Our starting design is a 121-residue nanobody, set against a DUF4176 domain-containing protein from Enorma.

Here is the target: MVKIDAWLPVGSVVHIEGDDGLVAVTGYMQQDAGSGRLWDYVGVPYPMGWQGPGKDVMFDRESVDCLYYVGMQDEDSVRMLDMLTATEPAYYQAKYETRTELGLPVDDVKARLAACKARRS

And here is the nanobody: QGQLVESGGGLVQPGGSLRLSCADAGDISTAFYMAWYRQAPGKERELVARIFRGGVTNYADFVKGRFTISRDNAKSTLYLQMNSLKPEDTAMYYCARKESQNFLDPNDGYWGQGTRVTVSA

A model of the two together, with the target as the first chain:
Amino acid sequence: MVKIDAWLPVGSVVHIEGDDGLVAVTGYMQQDAGSGRLWDYVGVPYPMGWQGPGKDVMFDRESVDCLYYVGMQDEDSVRMLDMLTATEPAYYQAKYETRTELGLPVDDVKARLAACKARRS
Amino acid sequence: QGQLVESGGGLVQPGGSLRLSCADAGDISTAFYMAWYRQAPGKERELVARIFRGGVTNYADFVKGRFTISRDNAKSTLYLQMNSLKPEDTAMYYCARKESQNFLDPNDGYWGQGTRVTVSA
């Protein structure tokens, strides 16, 4: 339905392609110890919330197919989203390397890297 | 405030083998990942291999198949077995520890002082 190209604030509620329920965004740019994969977001099941270790939902920006709620937006949220944007070149480079090592698709990550390199302030 | 101490570096002929060790004064089993990096003169520091808390390993493309990262939690020691060494493997080798899965804080860990590996005919 909606392709969200901007970073979503913590507290946003989304549906992820292939998921049975909704997810509330709780964090960003997490690496999974079990697989080594880097994930754009981490969240918790909505409305149950945090259910203990290993119950977090990790997902990529490209997997979001519906946005139900945009989290709180204030000066602190904007600074956090600006920091995420500034981190993107290093983050997507690391993600590209990790996905290549794991034999995972890299097309989305390469597109993100190209966008970062073309971006001006 | 941890401490990592590398050892096992030295001079070796092309095709030879070395085993690097890294003693972690902290509890190595609690690290998010442990890694080996290297830096040749005039070049940037680059990842060689890492092992996540869950046991998953990543290798840089240039060393895959020749090097093996492993750890001994009881001895709190990280290892790098290097086989089929080439002159281009000549570098200072550093052990590194990452504390958390959060990519946004790349400084949440510590480094050793390094051990030198020289591969020459």

We number each chain sequentially, without an antibody scheme. Every structure and outcome here comes from computation rather than measurement.

The binder's CDR3 pairs backbones with the target, Q101 with target Q31 and F103 with target M29, while F103 and L104 lean against a helical surface around target T87. From CDR1 and CDR2, binder F32, F52 and V56 cover the target stretch from Q31 to G36.

## G54M and V56L

We begin in CDR2 with G54M and V56L, and this variant loses to the starting design on predicted affinity. Originally, G54 has no lasting contact and V56 rests on target G34. The variant cannot be placed reliably, so crowding by the larger side chains is only a guess. We keep the starting design as the parent, our best so far.

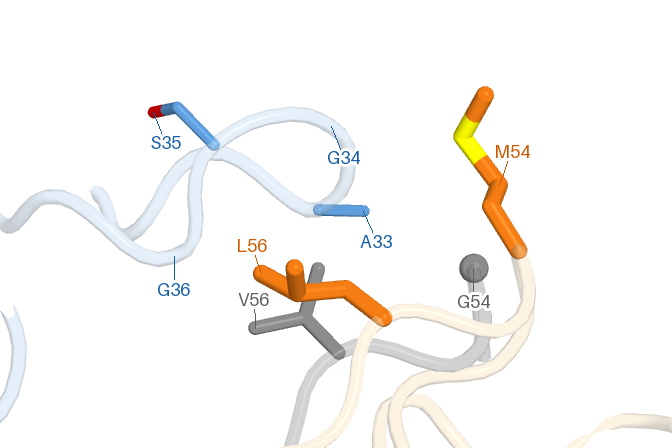
G54M and V56L beside target A33 to G36, with old side chains gray, new ones orange and target residues blue. Only one of the repeated predictions is pictured each time, with dashes for its possible hydrogen bonds; a bond that most other predictions lack is treated as absent in the text.

## F32V

Put simply, F32V in CDR1 is predicted to make the binder stick more tightly. Phenylalanine touches target Q31 and A33, whereas valine touches only A33. Around it, binder R53 gains packing on A33, G54 gains a backbone hydrogen bond to it, and F52 lets go of it. Binder Q101 trades a hydrogen bond to target Q30 for one to the Q31 backbone. The smaller side chain may let the loops settle differently. We carry F32V forward.

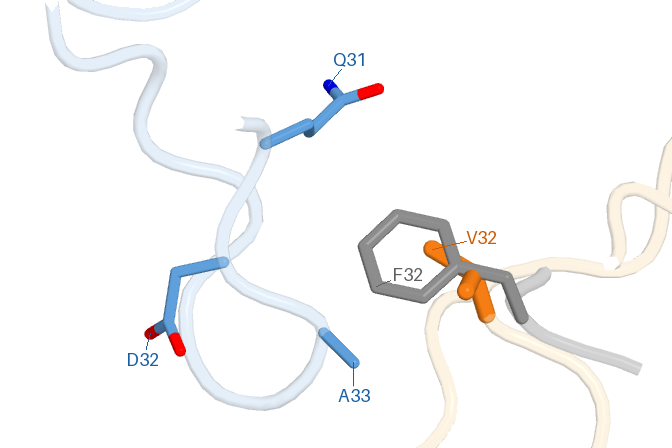
F32V beside target Q31, D32 and A33.

## N102S and P106R

With N102S and P106R in CDR3, computed binding strength is higher than the parent's. Binder position 102 only grazes target Y28, M29 and Q30 either way, and neither residue at 106 holds a contact, so the contacts don't explain the gain. Replacing a rigid proline could alter the loop's shape, but we cannot credit either change alone. Both join the parent.

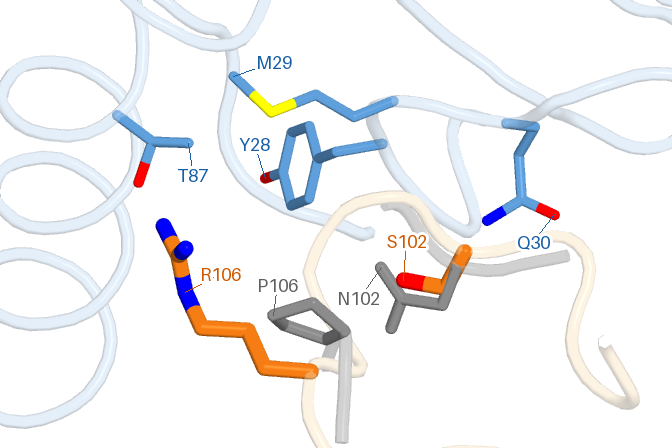
N102S and P106R with target Y28, M29, Q30 and T87.

## V56T, E99D and G109F

In terms of predicted binding, combining V56T, E99D and G109F is a large step backward. In CDR2, V56 lies against target S35, and threonine instead hydrogen-bonds to the backbone of target G34. CDR3 positions 99 and 109 make no steady contact before or after. Nothing here accounts for such a loss, and the parent stays.

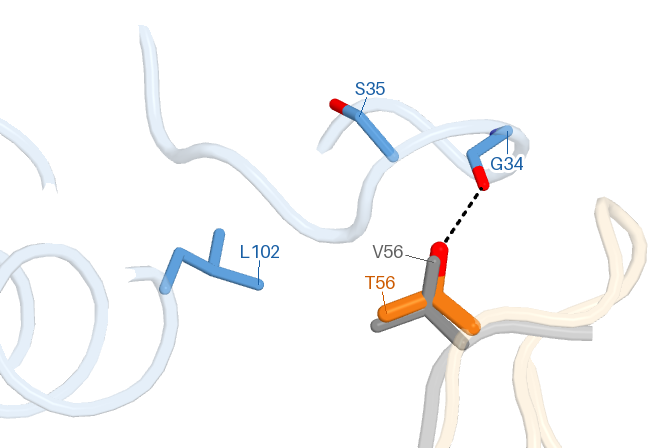
V56T with target G34, S35 and L102.

## V56E, N58K and Q101H

Against the parent, the variant with V56E, N58K and Q101H loses on modelled affinity. Binder position 56 stays against target S35. Where N58 only brushes target E101, lysine forms salt bridges with target E97 and E101. Binder H101 keeps the hydrogen bonds to target Q31 but shifts its packing from Q31 to A33. Attractive new charge pairs, then, need not improve the whole design.

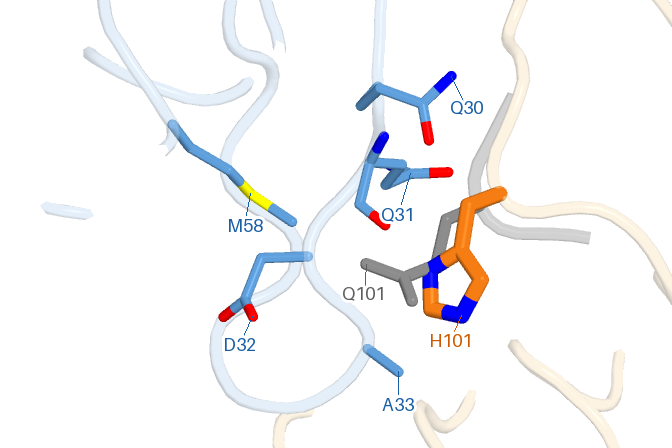
Q101H among target Q30 to A33 and M58.

## V56T and E99D

With V56T and E99D, the binder is expected to stick about as well as before. Threonine preserves valine's packing on target S35 and adds hydrogen bonds to the G34 and S35 backbone, while binder position 99 still has no steady partner. The earlier large loss therefore points to G109F, at least alongside these two changes. We keep the parent.

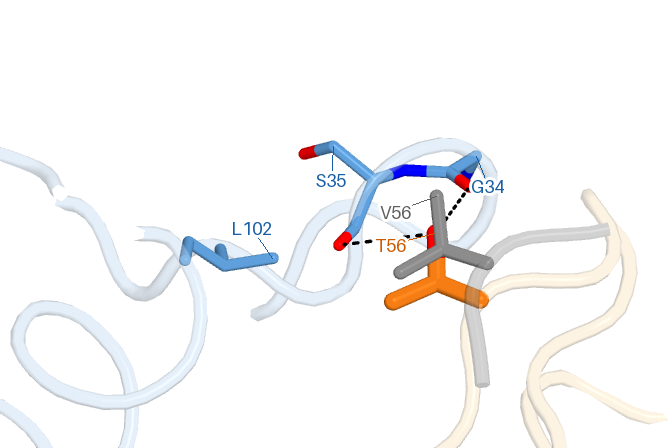
V56T alongside target G34, S35 and L102.

## V56T, N107F and G109F

Predicted binding strength with V56T, N107F and G109F is higher than the parent's. T56 retains the packing on target S35 and bonds to the G34 backbone, as suits a valine-shaped residue bearing a hydroxyl. CDR3 positions 107 and 109 remain without steady contacts, and binder L104 loses target M29.

Notice that G109F now appears in both a loss and a gain. Its effect may depend on its neighbours, perhaps through loop shape. All three changes go forward together.

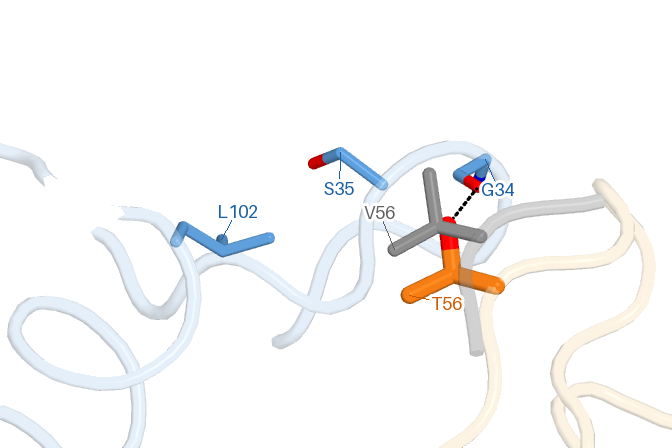
V56T near target G34, S35 and L102.

## Y33K

For computed binding, Y33K in CDR1 is a large step back from the parent. Tyrosine scarcely reaches target Q31, whereas lysine hydrogen-bonds to it. Binder L104 regains target M29, but F52, which touches target A33 again in this parent, loses that contact. The tyrosine ring may support neighbouring binder residues in a way flexible lysine cannot.

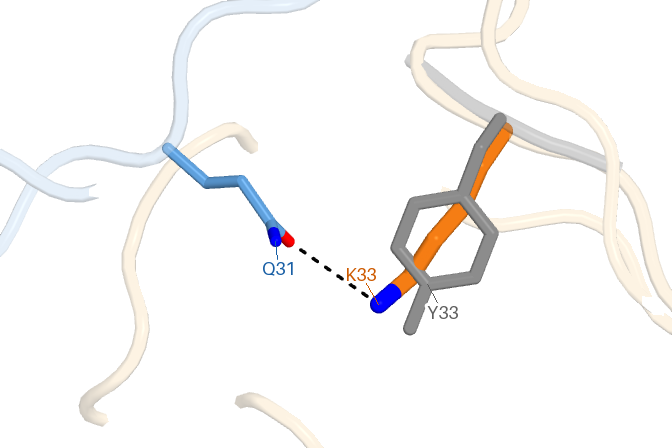
Y33K beside target Q31.

## G54S and F103W

The G54S and F103W variant loses to the parent on predicted affinity. Serine keeps glycine's backbone bond to target A33, adding packing and a hydrogen bond at G34. Tryptophan keeps phenylalanine's partners and also reaches target L38. Elsewhere, binder T56 stops packing against target S35, and L104 exchanges target T87 for M29. The extra bulk may displace neighbours, though either change could be responsible.

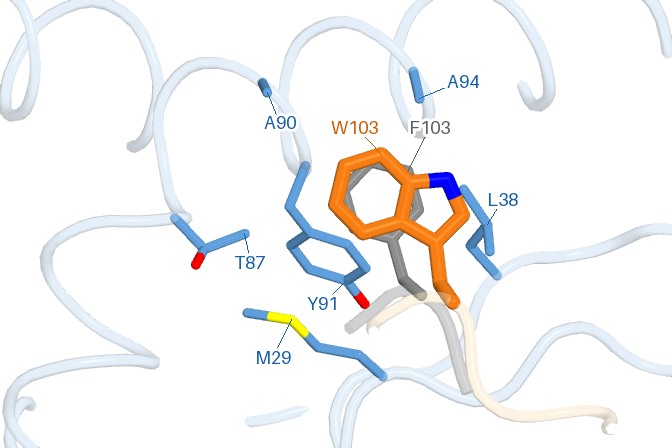
F103W among target M29, L38, T87, A90, Y91 and A94.

## T56V, L104F and R106L

Together, T56V, L104F and R106L are predicted to loosen the binder's hold. Valine still touches target S35 but lacks the hydroxyl to bond with G34. At binder position 104, phenylalanine keeps target M80 and L84, adds Y28, M29 and M83, and gives up T87. R106's faint contact with target T87 and A90 disappears. Broader hydrophobic contact is not enough to carry this combination.

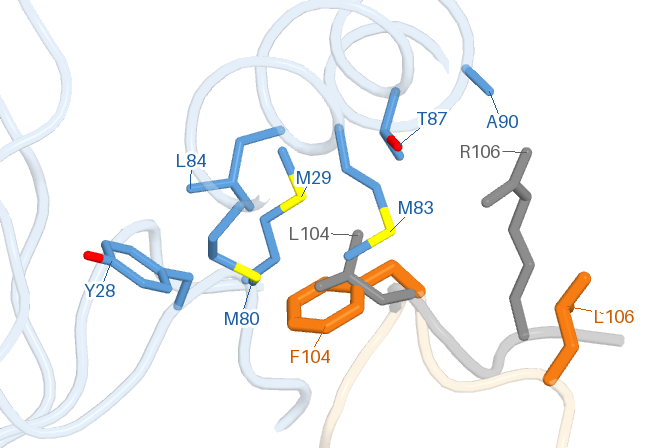
L104F and R106L with target Y28, M29, M80, M83, L84, T87 and A90.

## F52W, F103Y and L104Y

With F52W, F103Y and L104Y, modelled binding strength falls far below the parent's. In the parent, F52 covers target Q31, A33 and G36, while F103 and L104 occupy the helical surface. No trustworthy pose emerges for the variant. Enlarging all three, and bringing hydroxyls to a largely nonpolar patch, may be more than the site accommodates.

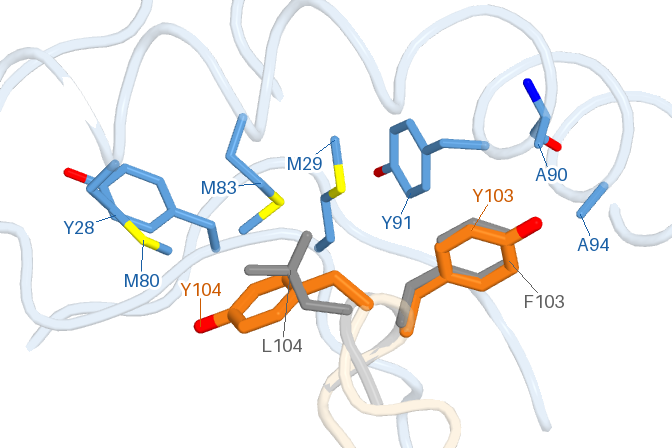
F103Y and L104Y with target Y28, M29, M80, M83, A90, Y91 and A94.

## K98S, S102N and R106L

In terms of predicted binding, the CDR3 changes K98S, S102N and R106L are a major setback. The parent's K98 has no regular target partner, S102 skims target Y28 to Q30, and R106 skims T87 and A90. The variant's placement is uncertain, and those light contacts offer little explanation.

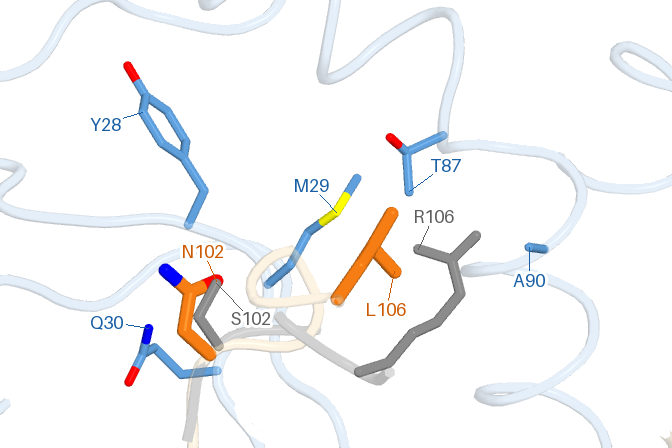
S102N and R106L with target Y28 to Q30, T87 and A90.

## F52Y

Against the parent, F52Y in CDR2 loses on computed affinity. Tyrosine adds a hydrogen bond to target Q31 and still lies against Q31 and G36, but it exchanges A33 for S35. Accommodating the hydroxyl plausibly shifts the ring away from a better seat.

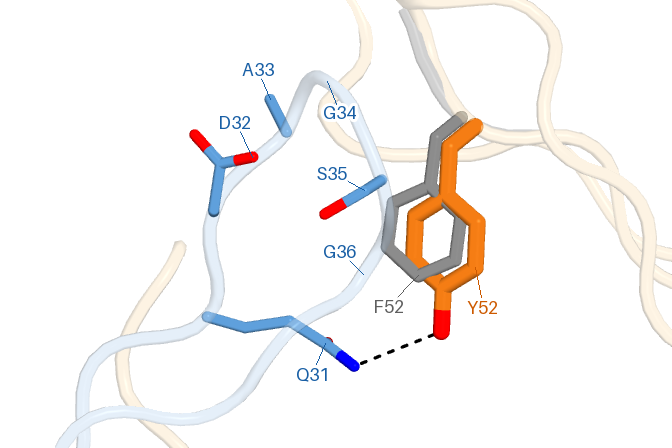
F52Y against target Q31 to G36.

## L104I

L104I in CDR3 is expected to leave the binder sticking much as before. Isoleucine keeps leucine's contacts with target M80 and L84 and drops T87, which suggests that either aliphatic shape serves this hydrophobic patch. The parent keeps its leucine.

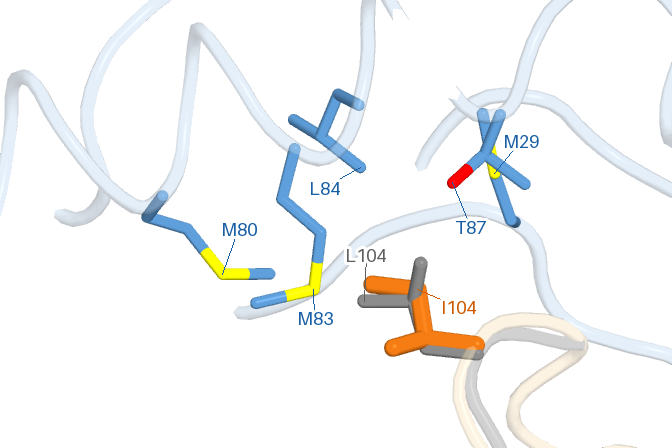
L104I among target M29, M80, M83, L84 and T87.

## R50H

Predicted binding strength for R50H, in CDR2, is far lower than the parent's. Arginine just reaches target Q31 and T98, and the shorter histidine holds neither. Binder F52 also loses target A33, as it does with Y33K, so R50 may help position that ring.

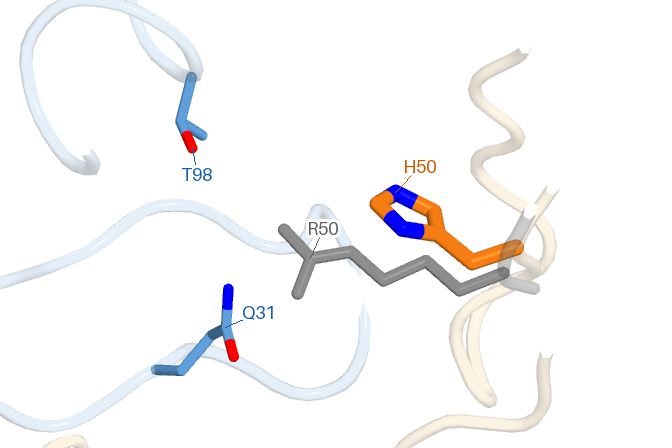
R50H with target Q31 and T98.

## S102N and R106L

For modelled binding, S102N with R106L is a large step backward, even with K98 intact. Asparagine grazes target Y28 to Q30 as serine does, while leucine loses arginine's light touch on T87 and A90. Binder L104 picks up target M29, and F52 loses target A33. This pair may influence how the whole binder sits, but we cannot separate the two changes.

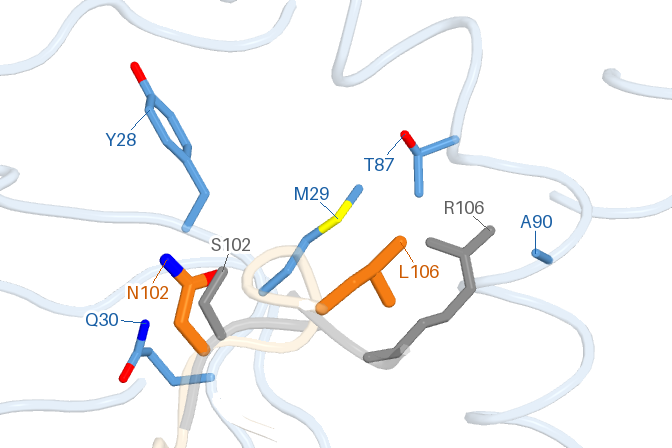
S102N and R106L near target Y28 to Q30, T87 and A90.

## F52Y, G54M and R106G

The variant with F52Y, G54M and R106G loses heavily to the parent on predicted affinity. These changes involve F52's packing on target Q31, A33 and G36, G54's backbone bond to A33, and R106's marginal contact with the helix. Without a dependable pose, we cannot say which survive. F52Y is unfavorable alone, and the other two together appear to deepen the loss.

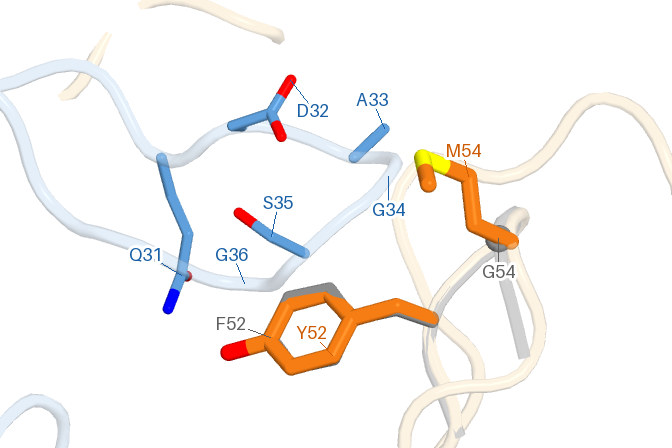
F52Y and G54M, with the variant laid onto the parent's pose, beside target Q31 to G36.

## What the target asks for

Our best design carries F32V, V56T, N102S, P106R, N107F and G109F. It is predicted to bind far better than the start, with moderate confidence in its interface.

Here is its sequence: QGQLVESGGGLVQPGGSLRLSCADAGDISTAVYMAWYRQAPGKERELVARIFRGGTTNYADFVKGRFTISRDNAKSTLYLQMNSLKPEDTAMYYCARKESQSFLDRFDFYWGQGTRVTVSA

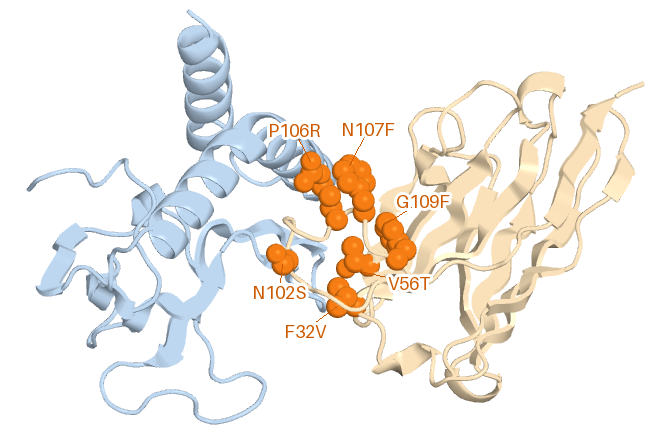
The whole final complex, with the target pale blue, the binder pale orange and side chains that differ from the start as orange spheres.

The predictions favor a binder that holds two patches. On one, CDR3 pairs backbones with target M29 and Q31 through F103 and Q101, sets phenylalanine 103 against target M29, T87, A90, Y91 and A94, and offers leucine or isoleucine at 104 to target M80 and L84.

On the other, around target A33, they favor a small valine at binder position 32, phenylalanine at 52, and backbone hydrogen bonds from R53 and G54. Threonine at 56 suits the backbone of target G34, though it shows no isolated benefit.

Behind these contacts, the predictions favor keeping binder Y33, R50 and the S102 and R106 pair, however lightly they touch, and they support F107 and F109 only as a set with T56. They argue against tyrosine at 52, against combinations that enlarge 54, 103 or 104, and against gaining a hydrogen bond or salt bridge at the expense of existing packing.